How does a binder cover a patch of exposed leucines while satisfying the polar and charged groups around it? That is the problem posed by this mostly helical site on the S23 ribosomal protein from Prevotellaceae, and the binder here is a nanobody. Nothing below was measured at the bench: every structure and every outcome is a computed prediction.

The target sequence is: MNSKDYTFCFESIIAWQKAHAFVLLVYQITKLFPDEERFGLTSQFRRAAVSIEANIAEGYKKVGRQDKLRFMNIAQGSLEECRDYIILSRDLNYINRDQFHLLYDSITEASKLLNAYCNGIINNRALEQKI

The starting nanobody is: EVQLVESGGGLVQPGRSLTLSCAASGFTDSDNFLGWYRQAPGKQRELVAAILFGMTSYADSVKGRFTISRDNAKNSIYLQMNSLRPEDTALYYCAATDIDSKRTYWGQGTQVTVSS

Co-folded model of the target and the binder:
């Protein structure tokens, strides 16, 4: 199956695509965390990561620029929370250098694309008011 | 048992290219972390490139010159090294982290020497 049911929805948003890629990395890398973190850092990191993409998706269907930006701001906050967890995971020695680099490069890319998406909403005011 | 076998190293002139290969076997899960590391004489082993789910990461010193790729059918990863410099001279290692055991496995390394 080469096409997916999401070609006409939030999946076309590049910021969502990059956030989703980051979520996949978080889920894989947190499998390496000690079992004692299952309901601690593992759970917290995964929840924050999912919040990034979920808020992008939710904002996609909101009417009005202010409502869209409110959800993007929540996504930005969750993104910075994940950046904190990446650093913490390294300093607790839960991840090695290649895992840290993969996470850090992925979240940096997601952050850049989310900021660009926010700027697009700000600069396209008239179009958003009609949609 | 997990085994990693590197190949493709050699002596090359500055500005030339090499392709390193790493064949992985003994993994039951194709979603392991794979990467290339290098160690120059008297220096610590450093990350060169990593790949998972098609996403890649590179050390700053090799960005734009090196490309990591993966062939899931052959369970192999590659490192295309372009515009080689004398500073790239090192023993290059393939590494894999097995999710189930949480252990990182290393190959024996392949020597890359860049000199005029």

Numbering runs sequentially along each chain, without an antibody scheme. One stretch of the target presents Leu24, Leu25, Gln28, Ile29, Lys31 and Leu32, and another presents Asp98, Gln99, His101, Leu102 and Asp105. The nanobody meets them with its binding loops (CDR1, CDR2 and CDR3) and part of its framework. Each round makes one or more swaps in the incumbent, the best design so far, and is judged against it.

## Round 1: Framework tyrosine

What does Y58H do, just past CDR2? Predicted binding is far weaker. The binder's Tyr58 only grazes the target's Asp105, yet with histidine there the nanobody cannot be placed reliably on the target. So marginal a contact does not explain the loss, and the tyrosine may instead support the nanobody's own structure.

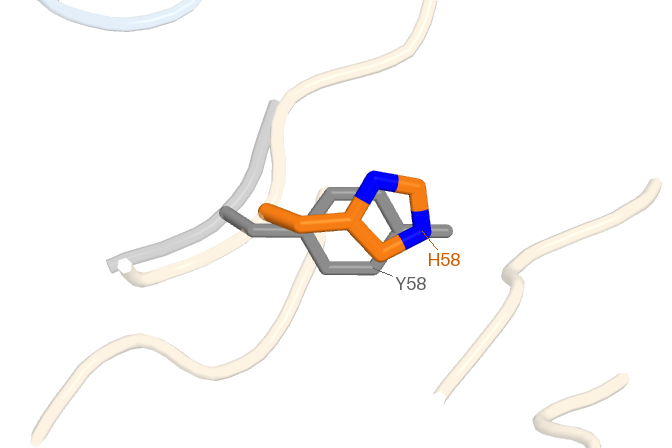
Y58H is shown with the old side chain in gray and the new in orange; target residues, blue in these close-ups, are too distant to appear here. In every panel, a dashed line is a polar contact in that particular model; some don't hold up in repeat predictions, and the text doesn't count them.

## Round 2: Positions 33 and 50

Can one side chain shrink while another grows, as in F33V/A50L? The pair is strongly disfavored by the calculation. The binder's Phe33, in CDR1, lies against the target's Gln28, Ile29, Leu32 and Gln99, while Ala50 in CDR2 meets the target's Asp98 and Leu102. The variant has no dependable pose. Valine may leave a hollow or leucine may crowd the interface, but the two effects cannot be separated.

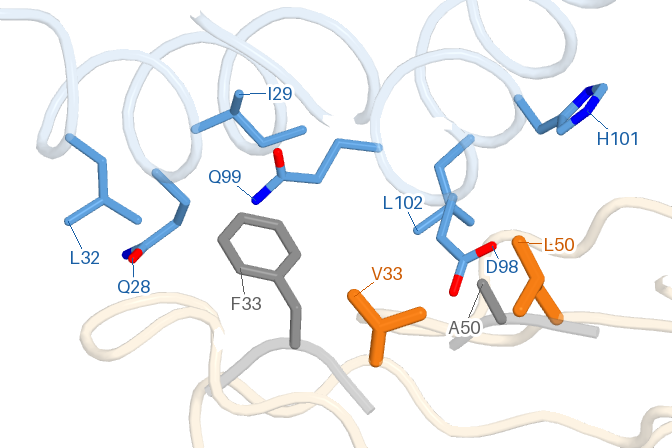
F33V/A50L appears with target residues including Gln28, Leu32, Asp98 and Leu102.

## Round 3: CDR1 position 29

What follows when D29I trades an acid for a branched hydrocarbon? This swap is expected to enhance affinity, and it joins the incumbent. Neither residue touches the target steadily, so the effect is probably indirect, perhaps through the shape of CDR1. The binder's Phe33 leaves the target's Gln28, Ile29 and Leu32 for Asp98 and Leu102, while the binder's Leu52 picks up the target's Ile29.

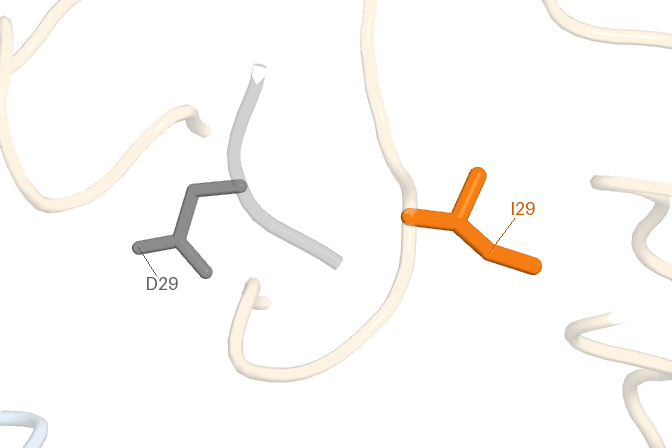
D29I is shown with the old binder laid onto the new pose.

## Round 4: CDR2 position 51

How does the nanobody take I51Y? It is predicted to bind much worse. The binder's Ile51 has no lasting contact with the target, yet tyrosine leaves the complex uncertain. This position usually points into a nanobody's core, so a bulky ring might disturb the footing of CDR2.

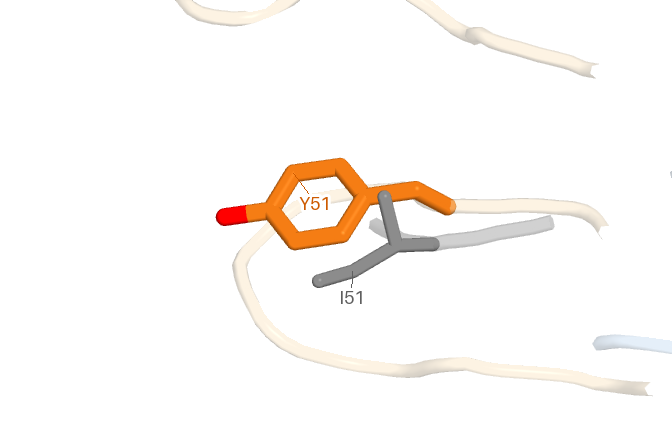
I51Y is shown with no target residue near enough to draw.

## Round 5: Positions 31 and 52

What comes of shortening two side chains with D31S/L52V? Predicted binding falls sharply. In the incumbent, Asp31 of CDR1 hydrogen-bonds through its backbone to the target's Gln28, and Leu52 of CDR2 nestles among the target's Leu25, Gln28, Ile29 and Leu102. No trustworthy arrangement emerges for the variant. Valine may be too short for that hydrophobic patch, though the serine could also contribute.

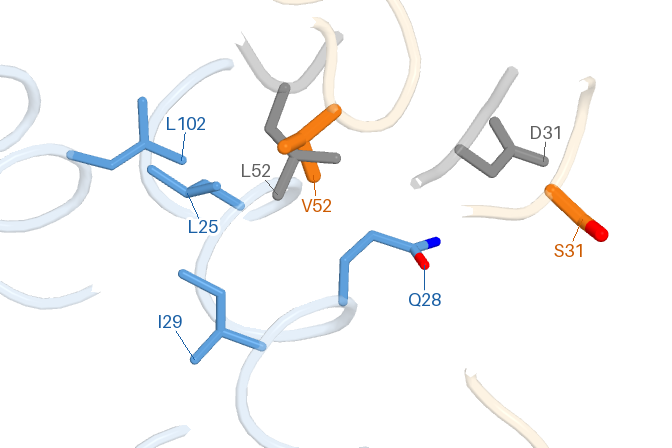
D31S/L52V is drawn beside the target's Leu25, Gln28, Ile29 and Leu102.

## Round 6: Positions 52 and 57

What if CDR2 gains a ring and an amide through L52F/S57N? The calculation disfavors the combination. The binder's Phe52 reaches the same target residues as leucine did. Its Asn57 keeps serine's hydrogen bond to the target's Asp105 but gives up the contact with Leu102. Elsewhere, the binder's Asp31 and Ile99 both lose hold of the target's Gln28, suggesting that one or both larger residues nudge the interface out of place.

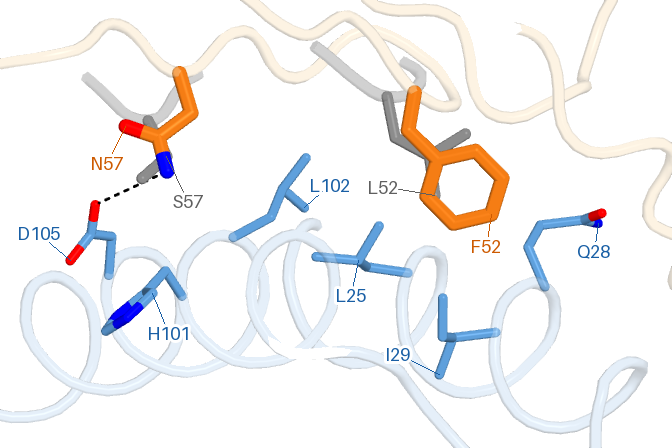
L52F/S57N is seen with target residues including Leu25, Gln28, Leu102 and Asp105.

## Round 7: CDR2 position 50

How does A50R, a long cation in place of a methyl group, fare? It is expected to reduce affinity greatly. The binder's Ala50 now only brushes the target's Leu102, and the arginine variant finds no convincing fit. There is probably little room here, which would also be consistent with the result for the pair containing A50L.

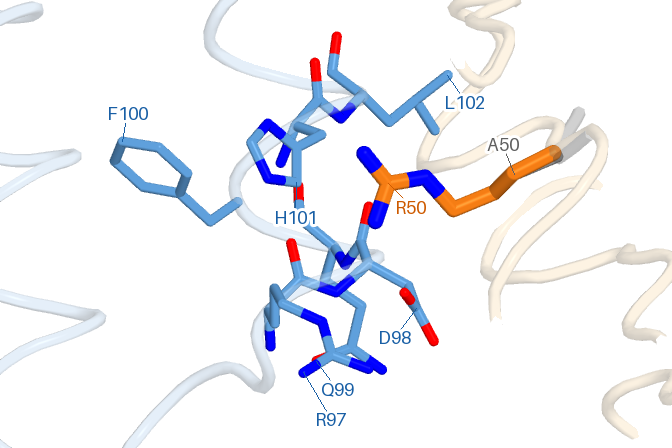
The A50R variant is laid onto the earlier design's pose, beside target residues Arg97 through Leu102.

## Round 8: CDR2 position 52

What does L52Y do on its own? The variant is predicted to bind far worse. Leucine's contacts with the target's Leu25, Gln28, Ile29 and Leu102 give way to an unresolved pose. A rigid ring tipped with a hydroxyl plausibly suits this largely nonpolar spot poorly. Together with the valine and phenylalanine pairs, the result suggests that leucine's size and shape matter.

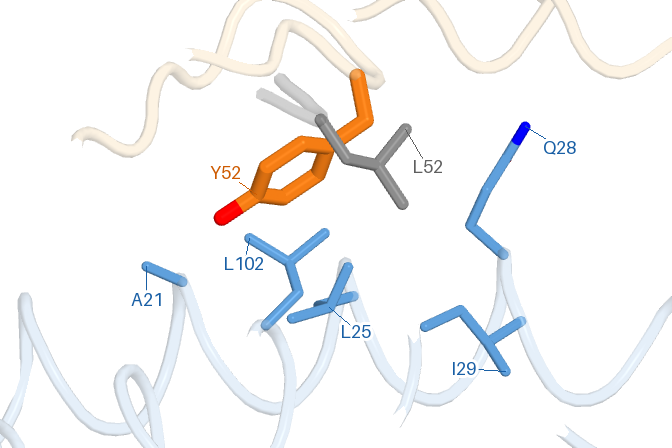
L52Y is shown among the target's Ala21, Leu25, Gln28, Ile29 and Leu102.

## Round 9: CDR3 position 99

What happens when I99T brings in a hydroxyl? Predicted binding is weaker. The binder's Ile99 rests on the target's Gln28, Lys31 and Leu32. Threonine still touches Gln28 and Leu32 and adds a hydrogen bond to Gln28, but it no longer reaches Lys31. The new bond apparently fails to repay the lost nonpolar contact, perhaps because both partners could bond to water anyway.

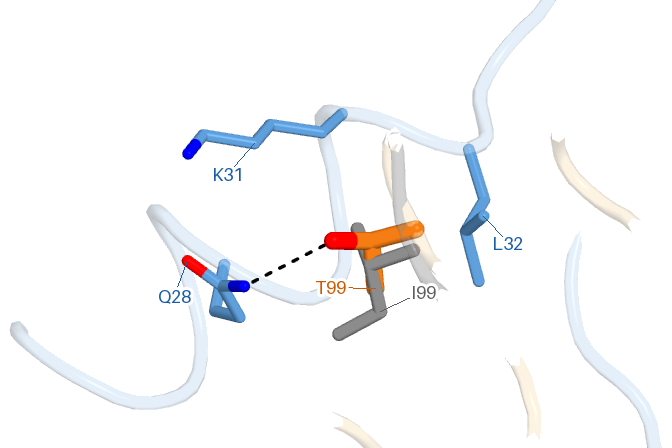
I99T faces the target's Gln28, Lys31 and Leu32.

## Round 10: CDR2 glycine

Does adding an acidic side chain with G54E matter? It is favored by the calculation, so the incumbent now carries D29I/G54E. Neither the glycine nor the glutamate makes a persistent contact with the target, and the contacts leave the gain unexplained. A less flexible loop is one possibility.

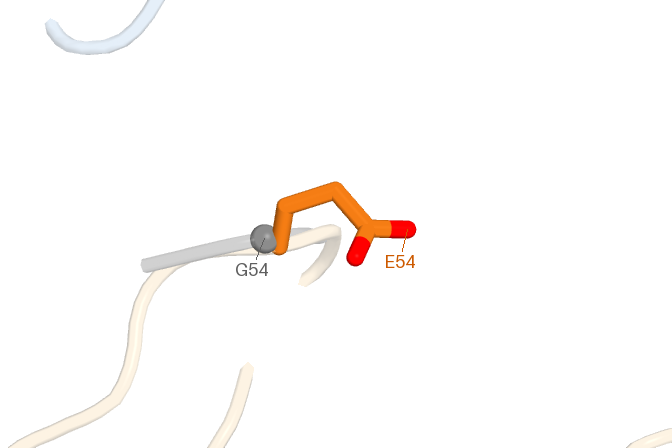
G54E is pictured with no target residue in drawing range.

## Round 11: Positions 33 and 57

Where does F33Y/S57N leave the design? The pair is expected to reduce affinity. The binder's Tyr33 keeps phenylalanine's contacts with the target's Gln99 and Leu102 but loses Asp98, and the binder's Tyr37 stops packing against that aspartate too. The new Asn57 touches the target's Leu102 without serine's hydrogen bond to Asp105. This round alone cannot divide the cost between the swaps.

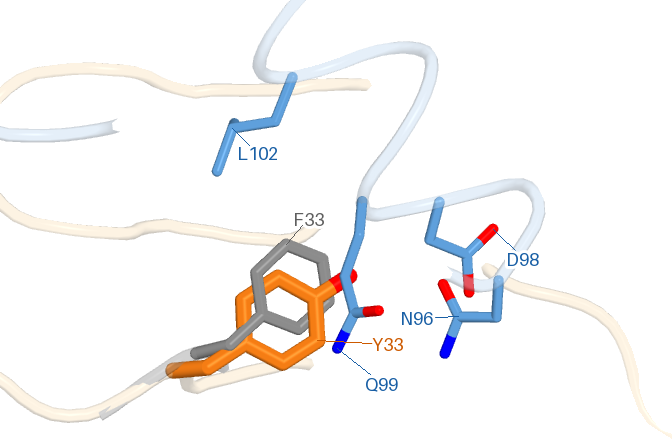
The F33Y swap is shown with the target's Asn96, Asp98, Gln99 and Leu102.

## Round 12: CDR1 position 33

And what about F33Y alone? It too is predicted to bind worse than the incumbent. Tyrosine meets the target's Asp98, Gln99 and Leu102 just as phenylalanine does, so no missing contact accounts for the result. The added hydroxyl may be partly buried without a good partner, and it could explain some of the previous round's loss.

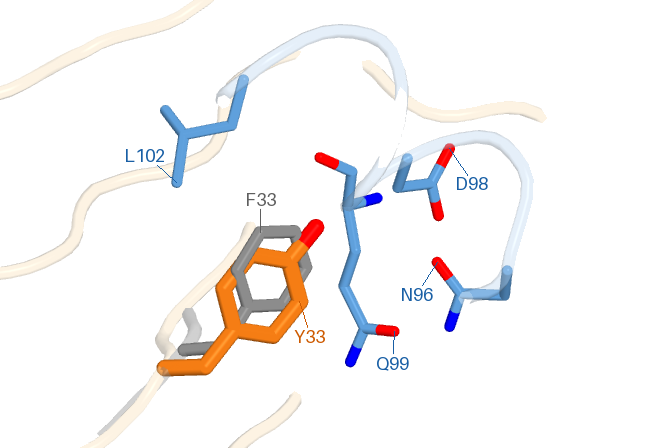
F33Y sits near the target's Asn96, Asp98, Gln99 and Leu102.

## Round 13: Charge in CDR3

What does reversing a charge with K102D do? Modelled binding is much weaker. The binder's Lys102 lies along the target's Leu32 and hydrogen-bonds to the backbone of the target's Phe33. With aspartate, the model cannot settle on a complex. That short side chain lacks lysine's reach and hydrogen-bond donor, and it may be repelled by the target's nearby Asp35.

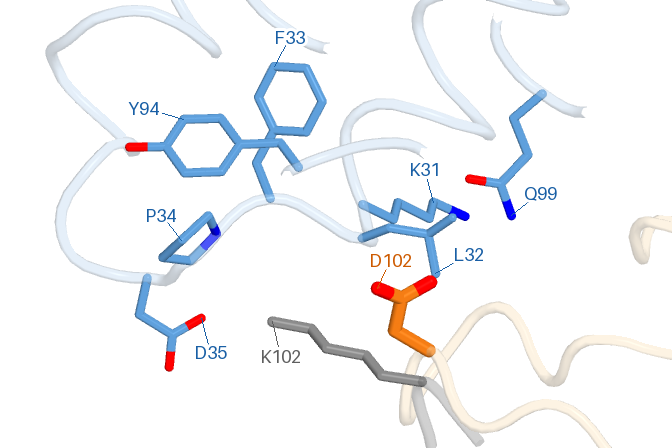
The K102D variant is laid onto the earlier design's pose, near target residues including Leu32, Phe33 and Asp35.

## Round 14: CDR1 position 31

How does D31L, another exchange of acid for hydrocarbon in CDR1, turn out? It is disfavored by the calculation. The backbone hydrogen bond to the target's Gln28 survives, so the contacts offer no clear cause. Aspartate may be better suited to the surrounding water or to holding the loop's shape.

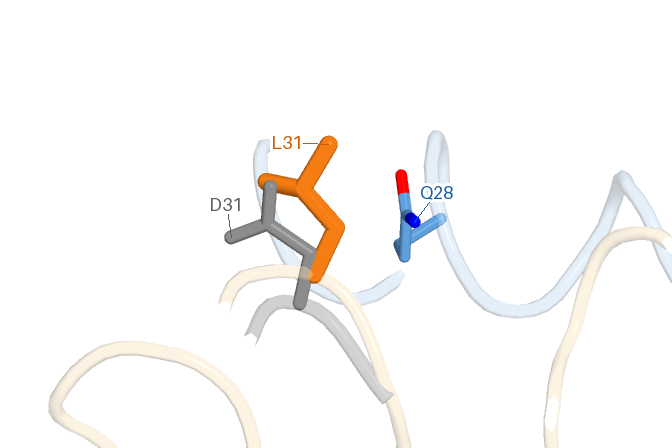
D31L is drawn next to the target's Gln28.

## Round 15: CDR3 position 102

What changes when K102R exchanges one cation for another? Predicted binding is about the same, and the incumbent keeps lysine. Arginine preserves the contact with the target's Leu32 and the bond to its Phe33 backbone, adding a bond to its Lys31 backbone and a salt bridge with Asp35. Such polar links may gain little where water competes for them.

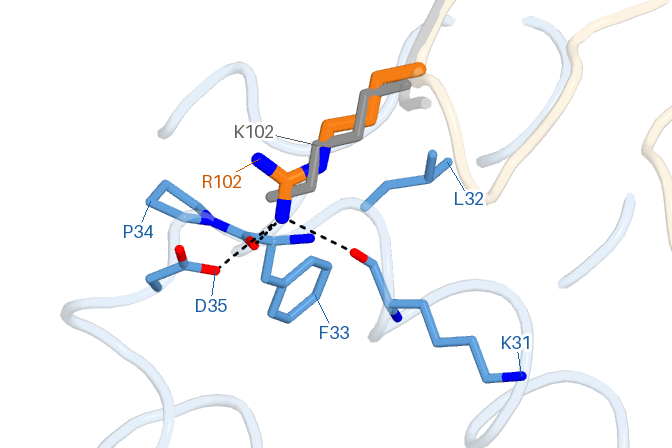
K102R appears alongside target residues Lys31 through Asp35.

## Round 16: CDR2 position 57

What is the effect of removing a hydroxyl through S57V? Predicted binding is stronger, and the incumbent becomes D29I/G54E/S57V. The binder's Ser57 touches the target's Leu102 and hydrogen-bonds to Asp105, whereas valine keeps only the leucine contact. A compact nonpolar neighbor for that leucine seems to be worth more than the bond. Asparagine, seen only in disfavored pairs, is both longer and more polar than valine.

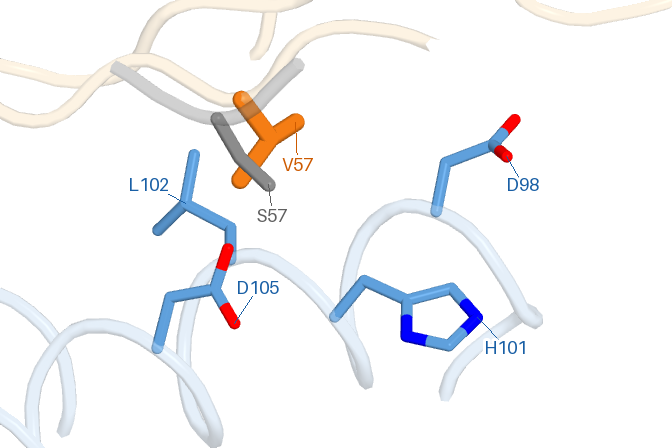
S57V is shown with the target's Asp98, His101, Leu102 and Asp105.

## Round 17: Positions 55 and 99

What results when M55A/I99F trims CDR2 and enlarges CDR3? The variant is predicted to bind better, and both swaps are kept. The binder's Ala55 retains methionine's contacts with the target's Leu25 and Leu102 while dropping Asp105 and Ser106. The binder's Phe99 covers the target's Gln28, Lys31 and Leu32, as isoleucine did, and also reaches Ile29.

Meanwhile, the binder's Leu52 parts from the target's Gln28, and its Phe53 from the target's Leu25. Broader coverage by the ring is a plausible source of the gain, but neither swap is tested alone.

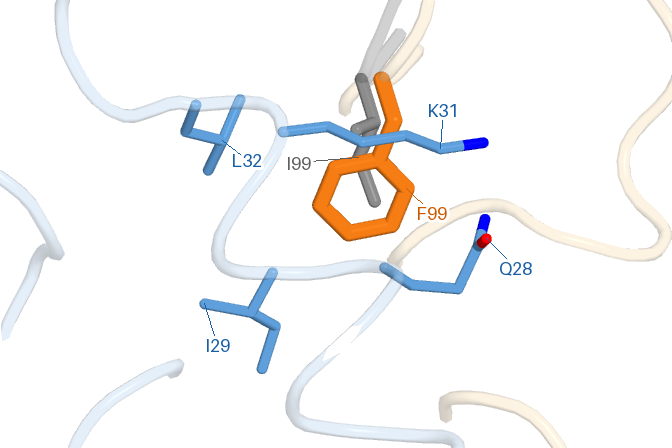
The I99F swap is shown against the target's Gln28, Ile29, Lys31 and Leu32.

## The resulting design

Which design comes out ahead? The nanobody carrying D29I/G54E/M55A/S57V/I99F is the overall best. It is predicted to bind far better than the start, and its interface is modelled with confidence.

Its sequence is: EVQLVESGGGLVQPGRSLTLSCAASGFTISDNFLGWYRQAPGKQRELVAAILFEATVYADSVKGRFTISRDNAKNSIYLQMNSLRPEDTALYYCAATDFDSKRTYWGQGTQVTVSS

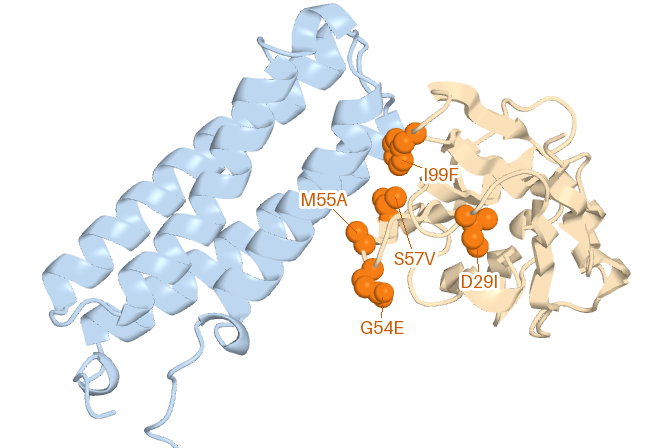
The whole final complex has the target in pale blue and the binder in pale orange, with orange spheres for side chains that differ from the start.

What, then, does this target want from a binder? The predictions favor well-fitted nonpolar side chains at the center. The binder's Phe33 meets the target's Asp98, Gln99 and Leu102, and its Leu52 bridges the target's Leu25, Ile29 and Leu102. The binder's Phe53, Ala55 and Val57 extend the cover over the leucines, while a large hydrophobic residue at binder position 99 lies across the helix from Gln28 to Leu32.

Around that center, the favored design keeps hydrogen bonds from its Asp31 backbone to the target's Gln28 and from its Tyr37 to the target's Asp98. Binder position 102 does equally well with lysine or arginine, long cations that reach the target's Phe33 backbone and Asp35. With little or no direct contact, the predictions also prefer Ile29, Ile51, Glu54 and Tyr58 in the binder.

The calculations argue against tyrosine at binder positions 33, 51 and 52, bulk at 50, leucine at 31, histidine at 58, threonine at 99 and aspartate at 102. An extra hydrogen bond is not enough to improve predicted affinity here, where the fit of the nonpolar surfaces appears to count for more.